The target is a polyketide cyclase/dehydrase from Solirubrobacterales.

Target sequence: MARTTTHVDASPERVFEVLDDARTYEFWVVGSKEIRAVDADWPAVGSSFHHSVGIGPITIKDSTSVLEREPPRRLKLRARARPTGVAHVLFELTPSGNGAACEVAVTEVPVEGPPAWLHNPLQDKLIDARNVETLRRLRWLAERGV

Starting minibinder: DEDKEHKKVLKELVKEFIKAVKKSNFSPKERKKLLKYLDIIKKKLDKNDGDSDTYEQVIVALEFMPEFGGEFEEVYEELEQ

Backbone model:
């Protein structure tokens, strides 16, 4: 299990607007490339979007589904963690600065996939490294939209 | 600063991956291939700052590596570009 946090100088509501917009994910989620399709009811619980993950022309198809949603505080997603794995990804937003800012936490738990040769601490470090940059990009998008 | 921190994080991850491959139960042929891929990543890091694009390329390459033992050779060919 990996948990990464950042401070965002935008309200929880503003950050949640970014989380609710499937088309932003290709710009802030590390490794995500093209948003190929979005369910008409995204981000309703049970809805999905479809995207590609990879480097340059080398991509695999991926989908991300909403498991739980409680705006503006909580969003839990089922997403591909790695080329052959699935994870639960939980976003938690805690208001700060009298609601003008928030603390964003992402917790990622692998739930499906082949056994990895990589032991859990190194796998967690890799997930953390990815999510540090993902949250930095999310922060940039949320703060620029204010 | 963020670029320097990115580069430091990636270099530490590559060192840990090299250790993990050397201690692994992979065959000698597979270990040699994985260490070759890690050398490609290391050279990419040596040639670049830790900018966001480089960070993403290295992270995704590392994520592909442990699961495939070289099945996605094209990933590493792109990285060398």
């Amino acid at each position: 299990m990996a948990r990464t946090t950042t401070h965002v100088d935008a309200s929880p509501e503003r950050v949640f607007e970014v989380l609710d917009d499937a088309r932003t994910y290709e710009f802030w989620v590390v490794g995500s490339k093209e948003i190929r399709a979005v369910d008409a009811d995204w981000p309703a619980v049970g809805s999905s979007f479809h995207h590609s993950v990879g480097i340059g022309p080398i991509t695999i198809k991926d989908s991300t589904s909403v498991l739980e949603r409680e705006p503006p505080r909580r969003l839990k997603l089922r997403a591909r963690a790695r080329p052959t794995g699935v994870a639960h990804v939980l976003f938690e937003l805690t208001p700060s600065g009298n609601g003008a800012a928030c603390e964003v936490a992402v917790t990622e738990v692998p739930v499906e996939g082949p056994p990895a040769w990589l032991h859990n601490p190194l796998q967690d470090k890799l997930i953390d490294a990815r999510n540090v940059e993902t949250l930095r990009r999310l922060r940039w998008l949320a703060e620029r939209g204010v | 600063d963020e670029d320097k921190e990115h580069k430091k994080v990636l270099k530490e991850l590559v060192k840990e991956f090299i250790k993990a491959v050397k201690k692994s139960n992979f065959s000698p042929k597979e270990r040699k291939k994985l260490l070759k891929y890690l050398d490609i990543i290391k050279k990419k890091l040596d040639k670049n700052d830790g900018d966001s694009d480089t960070y993403e390329q290295v992270i995704v390459a590392l994520e592909f590596m442990p699961e495939f033992g070289g099945e996605f050779e094209e990933v590493y060919e792109e990285l060398e570009q």

Every structure here is modelled, and every verdict on binding is a prediction drawn from the modelled interface, not a measurement.

What happens when the starting binder takes the swaps H6N, V60F and E63Q?

It ranks far worse, so the start remains the parent sequence, the design each step builds on. N6 loses histidine's hydrogen bond to target E133, and neutral Q63 gives up the salt bridge to target R130, bonding to the backbone of target A81 instead. F60 meets target G54 and I55, as valine did. The lost polar contacts may explain the drop.

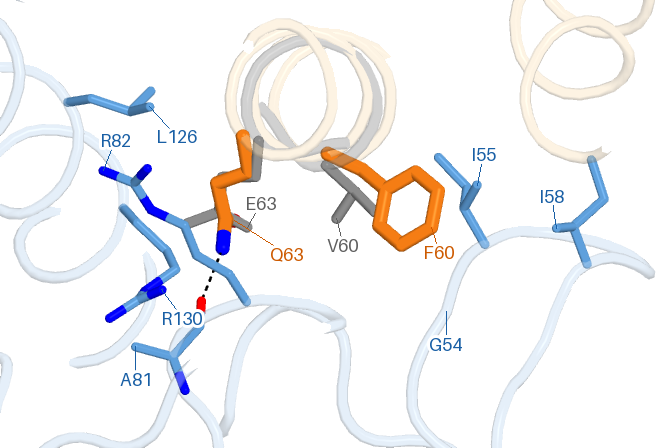
E63Q and V60F near target G54, I55, A81 and R130, with old side chains gray, new ones orange and target residues blue. Here and below, any dashes link polar atoms that lie close in one sampled model; the description keeps to bonds found in a majority of the models.

How does the binder fare with A20I, Q57M and L62V?

Predicted affinity decreases sharply, and the model cannot place the binder reliably. In the parent sequence, A20, Q57 and L62 rest against target W117, I55 and L126, respectively. Shorter valine may fall short of L126, but any of these swaps could be responsible.

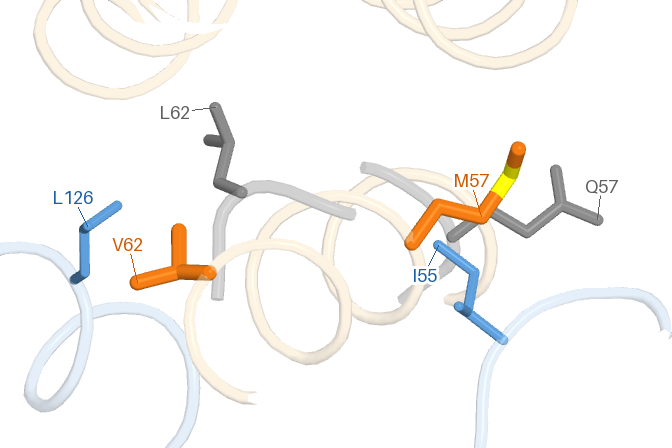
L62V and Q57M beside target L126 and I55.

What about Y55F, E63M and E78Y?

The ranking is about level, and the parent sequence stays. Without a hydroxyl, F55 cannot hydrogen-bond to the backbone of target A129. M63 still lies against target L126 and R130 but forms no salt bridge. Y78 extends glutamate's contact with target P57 across the I55–I58 stretch, so gains and losses may cancel.

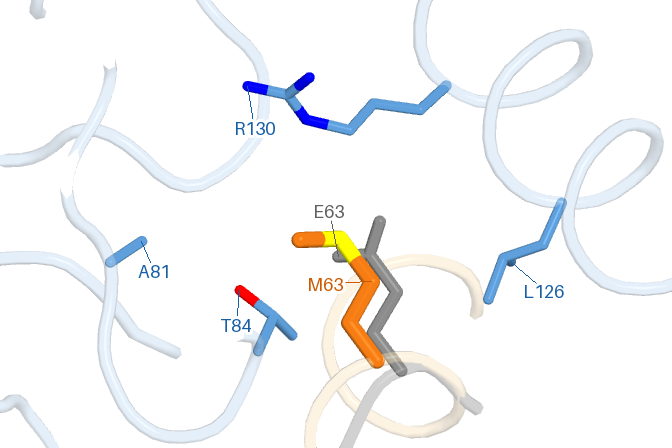
E63M among target A81, T84, L126 and R130.

Where do E2M, L13I and E78K leave the design?

It underperforms in silico by a wide margin. M2 trades a salt bridge with target R136 for contact with target E133, and binder S52 loses its hydrogen bond to that glutamate. Branched I13 keeps target L126 but no longer reaches K125, while K78 still meets target P57. A looser fit along the target helix is a plausible cause.

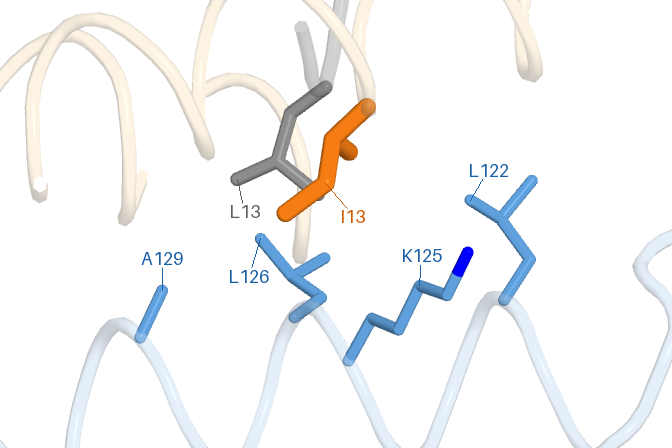
L13I facing target L122, K125, L126 and A129.

What comes of A61G, L62V and E63N?

The design ranks far worse, with no dependable bound arrangement. A61 only grazed target I55, but glycine tends to destabilize helices. The other swaps shorten side chains that met target L126 and, for E63, paired with target R130. Both the helix and its contacts could suffer.

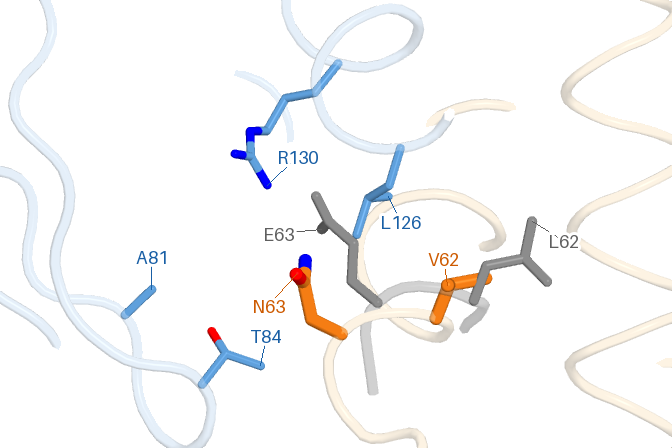
E63N and L62V near target T84, L126 and R130.

How does a step with E2D, L62A and F64K turn out?

Predicted affinity decreases steeply, and the binder's placement becomes uncertain. The step shortens the acid that paired with target R136, removes most of the leucine touching target L126, and puts a charge where a ring lay on target G54 and P83. Losing that nonpolar surface is probably costly.

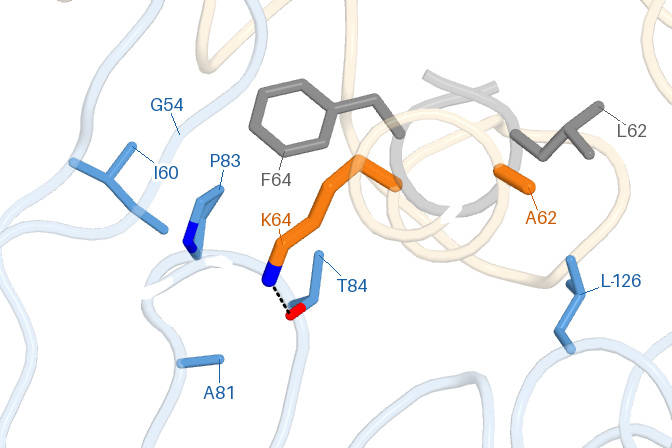
F64K and L62A with target G54, I60, P83 and L126.

And if the swaps are E56D, I59V and L62V?

The design underperforms badly in silico and yields no trustworthy complex. Each side chain loses a carbon. E56 reached the backbone of target G31 and the charge of target R137, I59 met target L126 and R130, and L62 also met L126. These contacts may depend on length as well as chemistry.

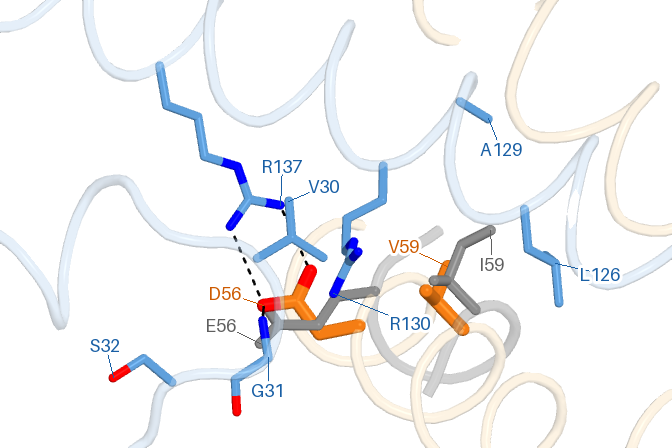
E56D and I59V near target G31, L126, R130 and R137.

What is the effect of E2W, V60W and E74M?

The binder ranks far worse, and where it would sit is unclear. The charge that paired with target R136 is gone, and the glutamate beside target I58 becomes methionine. V60 nestled against target G54 and I55, where tryptophan may not fit; the earlier step with phenylalanine there also fared poorly.

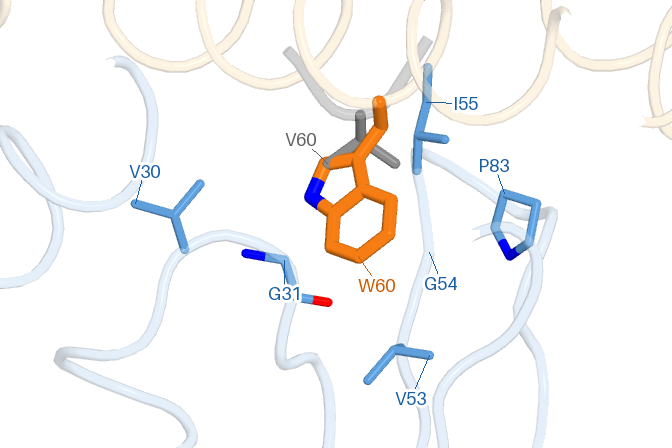
V60W among target V30, G54, I55 and P83.

What do K11Q, L34I and Y55F do?

Predicted affinity is essentially unchanged, so the start is still the parent sequence. Binder positions 11 and 34 make no lasting contact with the target, before or after. F55 loses its hold on target A129 but stays against E133, suggesting that tyrosine's hydroxyl is dispensable.

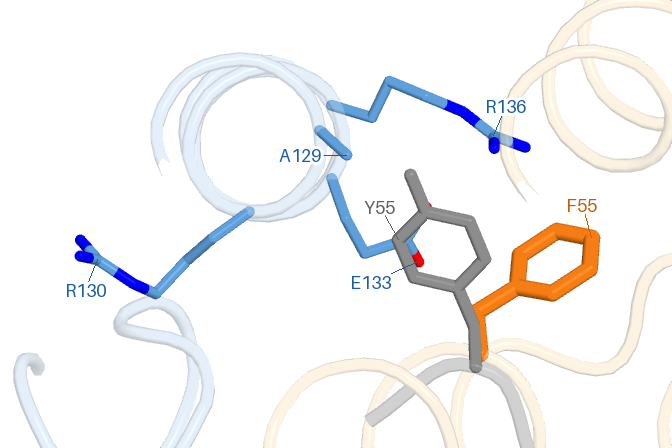
Y55F beside target A129, R130, E133 and R136.

How do E2L, E67D and E74Q compare?

Together they rank far worse. L2 drifts from the target, losing the salt bridge to R136. Shorter D67 just brushes target T84, where glutamate made hydrogen bonds while also pairing with target R82. Q74 keeps its contact with target I58, so the lost polar links are the likelier explanation.

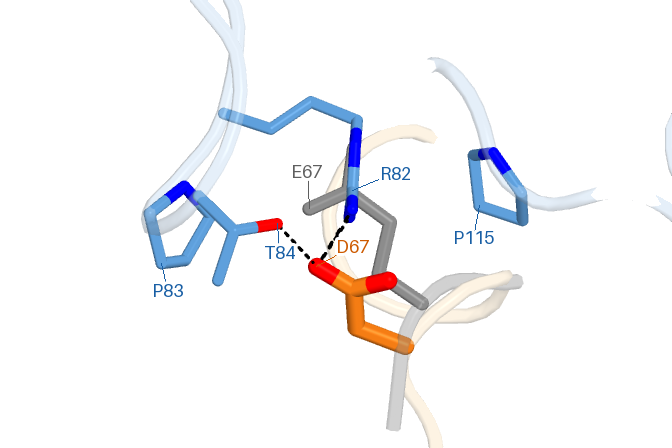
E67D near target R82, P83 and T84.

What follows from D3N, H6F and Y55F?

The design outperforms the start in silico and becomes the parent sequence. N3 hydrogen-bonds to target R136, where aspartate had no stable contact. F6 exchanges a hydrogen bond to target E133 for a broader fit over A129, V132 and E133, plausibly shielding nonpolar surface on that helix. F55 again rests on target E133. Since earlier steps with Y55F were neutral, the gain probably comes from N3, F6 or both.

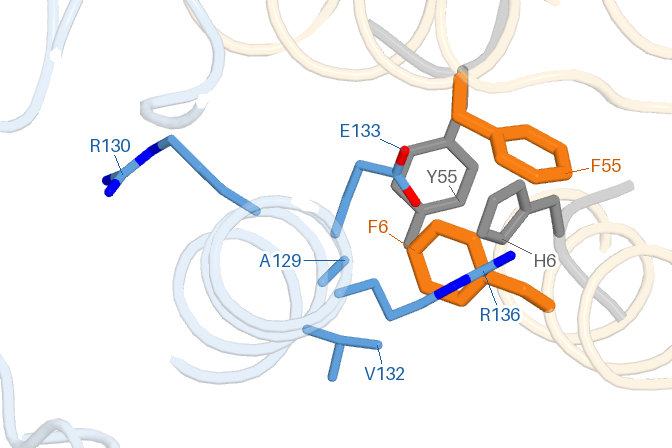
H6F and Y55F along target A129, V132, E133 and R136.

How does this parent sequence respond to S24A, G70P and E78Y?

It ranks about the same, and the swaps are not kept. A24 gains contact with target W117, Y78 spreads over target I55, G56 and P57, and position 70 stays clear of the target. The added contacts do not explain the flat result.

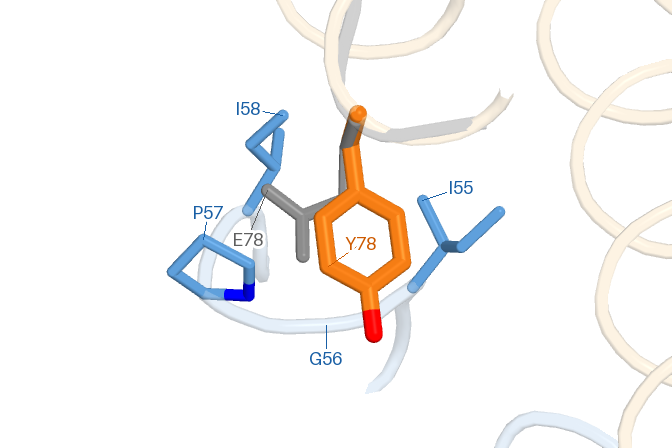
E78Y beside target residues I55 through I58.

What if the step is P66V, G70P and E78Y?

Predicted affinity increases, and all three swaps enter the parent sequence. P66 had no persistent target contact in the preceding parent, whereas V66 settles against target P115 and L118. Y78 covers target I55 through I58, and P70 makes no contact. This design differs from the previous attempt only in having P66V instead of S24A, which points to valine's nonpolar fit, though its companions may be needed too.

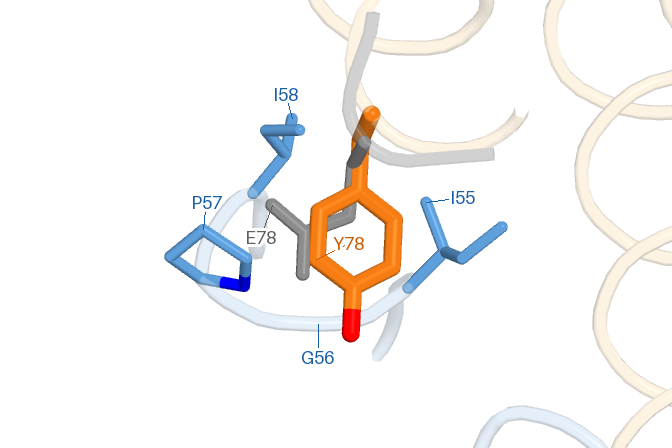
E78Y with target I55, G56, P57 and I58.

Where does the design stand with F6W, L13Y and E67D?

It ranks far worse. W6 shifts from target E133 toward D128. Y13 leaves target K125 and hydrogen-bonds to N120 and Q123, while D67 gains polar links to target R82 and T84. However, binder N3 loses its hydrogen bond to target R136, and binder E16 its salt bridge to target K125. The larger rings may displace the binder's first helix, at a cost the new contacts do not repay.

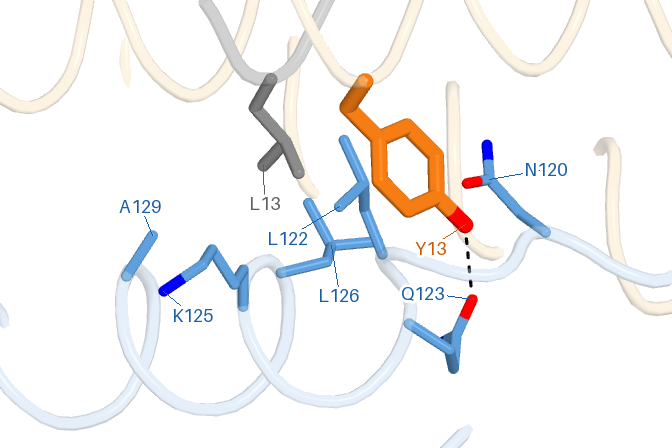
L13Y among target N120, L122, Q123, K125 and L126.

What is the outcome of F26L, F72L and L79K?

Predicted affinity decreases. L26 still touches target W117, but binder F17, A20 and M65 no longer lie against it. L72 loses target I58, and charged K79 loses target I55. Thinner nonpolar cover at both patches is a likely reason.

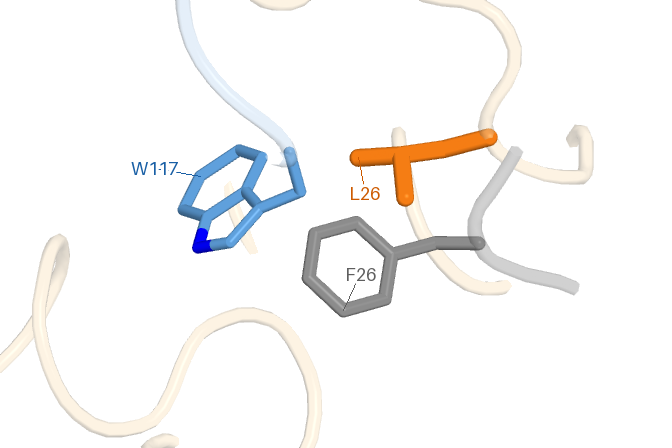
F26L next to target W117.

How about L13I, E56F and E74I?

This step underperforms heavily in silico. F56 lies against target V30, G31 and R137, but cannot replace glutamate's salt bridges to target K33 and R137 or its hydrogen bond to the G31 backbone. I13 loses target L126, binder E16 parts from target K125, and I74 keeps target I58. Removing an acid from between positive charges probably contributes.

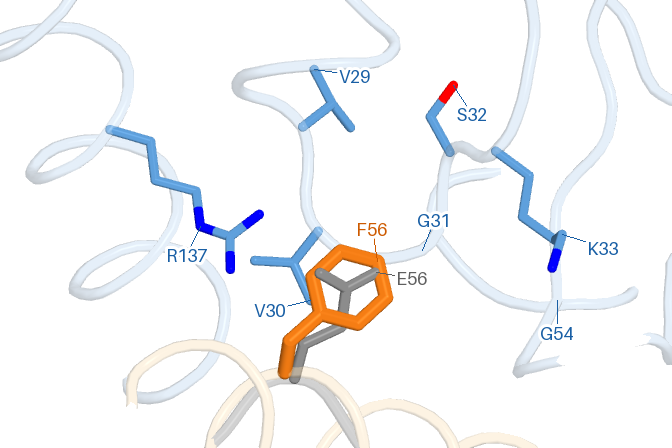
E56F among target V30, G31, K33 and R137.

What results from F64R, E74K and L79A?

The design ranks worse. F64 lay among target G54, I58, I60 and P83; arginine gives up that largely nonpolar patch and comes close to target R82, which should repel it. K74 leaves target I58 and only skims I55, while A79 no longer reaches I55. The target's isoleucines appear less well covered.

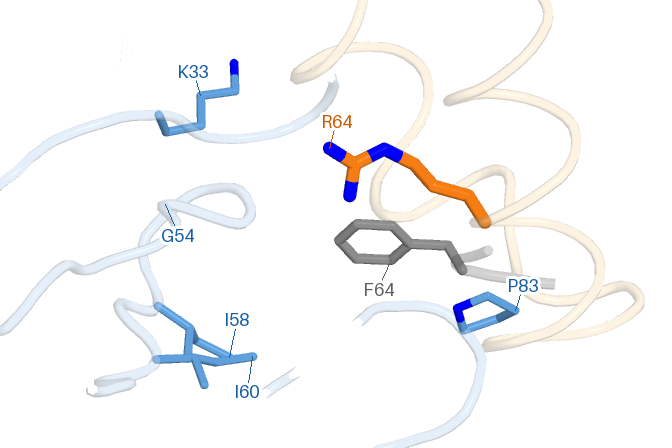
F64R near target G54, I58, I60 and P83.

What changes with F17Y, E56V and I59V?

Predicted affinity decreases greatly. Y17 keeps target L118 but loses W117 and L122, perhaps because its hydroxyl suits that greasy surface poorly. V56 retains target V30 without any of glutamate's polar links, and V59 still meets target R130. Binder N3 also loses target R136. The losses at 17 and 56 are the clearest suspects.

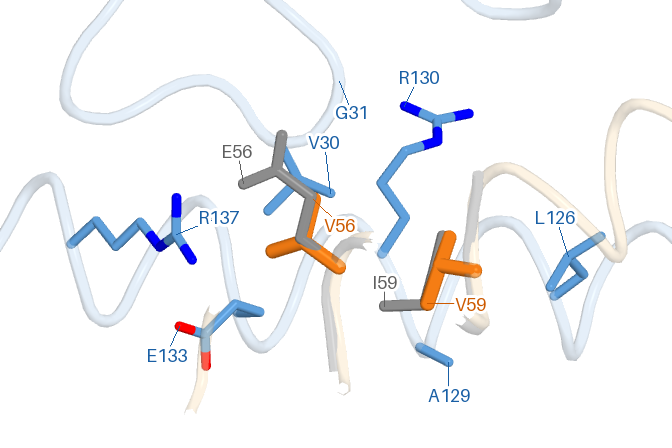
E56V and I59V near target V30, G31, R130 and R137.

Which design comes out on top?

It is the parent sequence carrying D3N, H6F, Y55F, P66V, G70P and E78Y, which ranks far better than the start and has a confidently modelled interface.

Final sequence: DENKEFKKVLKELVKEFIKAVKKSNFSPKERKKLLKYLDIIKKKLDKNDGDSDTFEQVIVALEFMVEFGPEFEEVYEYLEQ

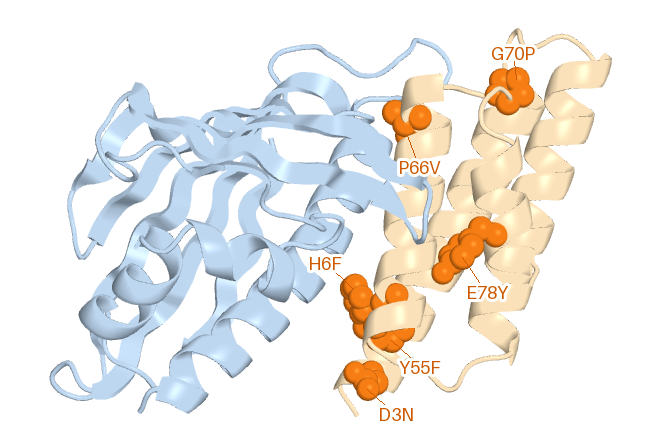
The whole final complex, with the target pale blue, the binder pale orange and side chains that differ from the start as orange spheres.

What does this target want from a binder?

The predictions favor nonpolar side chains of well-matched size. Binder F6, L13 and L62 line the target helix from K125 to E133, while binder F17, F26 and V66 cover the target loop around W117 and L118. Binder V60, F64, F72 and L79 meet the patch formed by target I55, I58 and I60. Binder Y78 lies there too, though it also appears in neutral steps.

Around these patches, the predictions favor polar partners for the target's positive charges: binder E56 for K33 and R137, binder E16 for K125, and binder N3 for R136. Binder E63 pairs with target R130, although methionine there was tolerated in one step, and binder position 55 accepts tyrosine or phenylalanine.

The changes to avoid, all in the binder, are shortening L62 or I59, replacing E56 or L13, putting a large ring at 60, and placing positive charge at 64 or 79. Removing E2 or shortening E67 also appears only in steps that rank far worse. Because swaps always came in groups, these preferences are inferences, and extra contacts alone do not guarantee higher predicted affinity.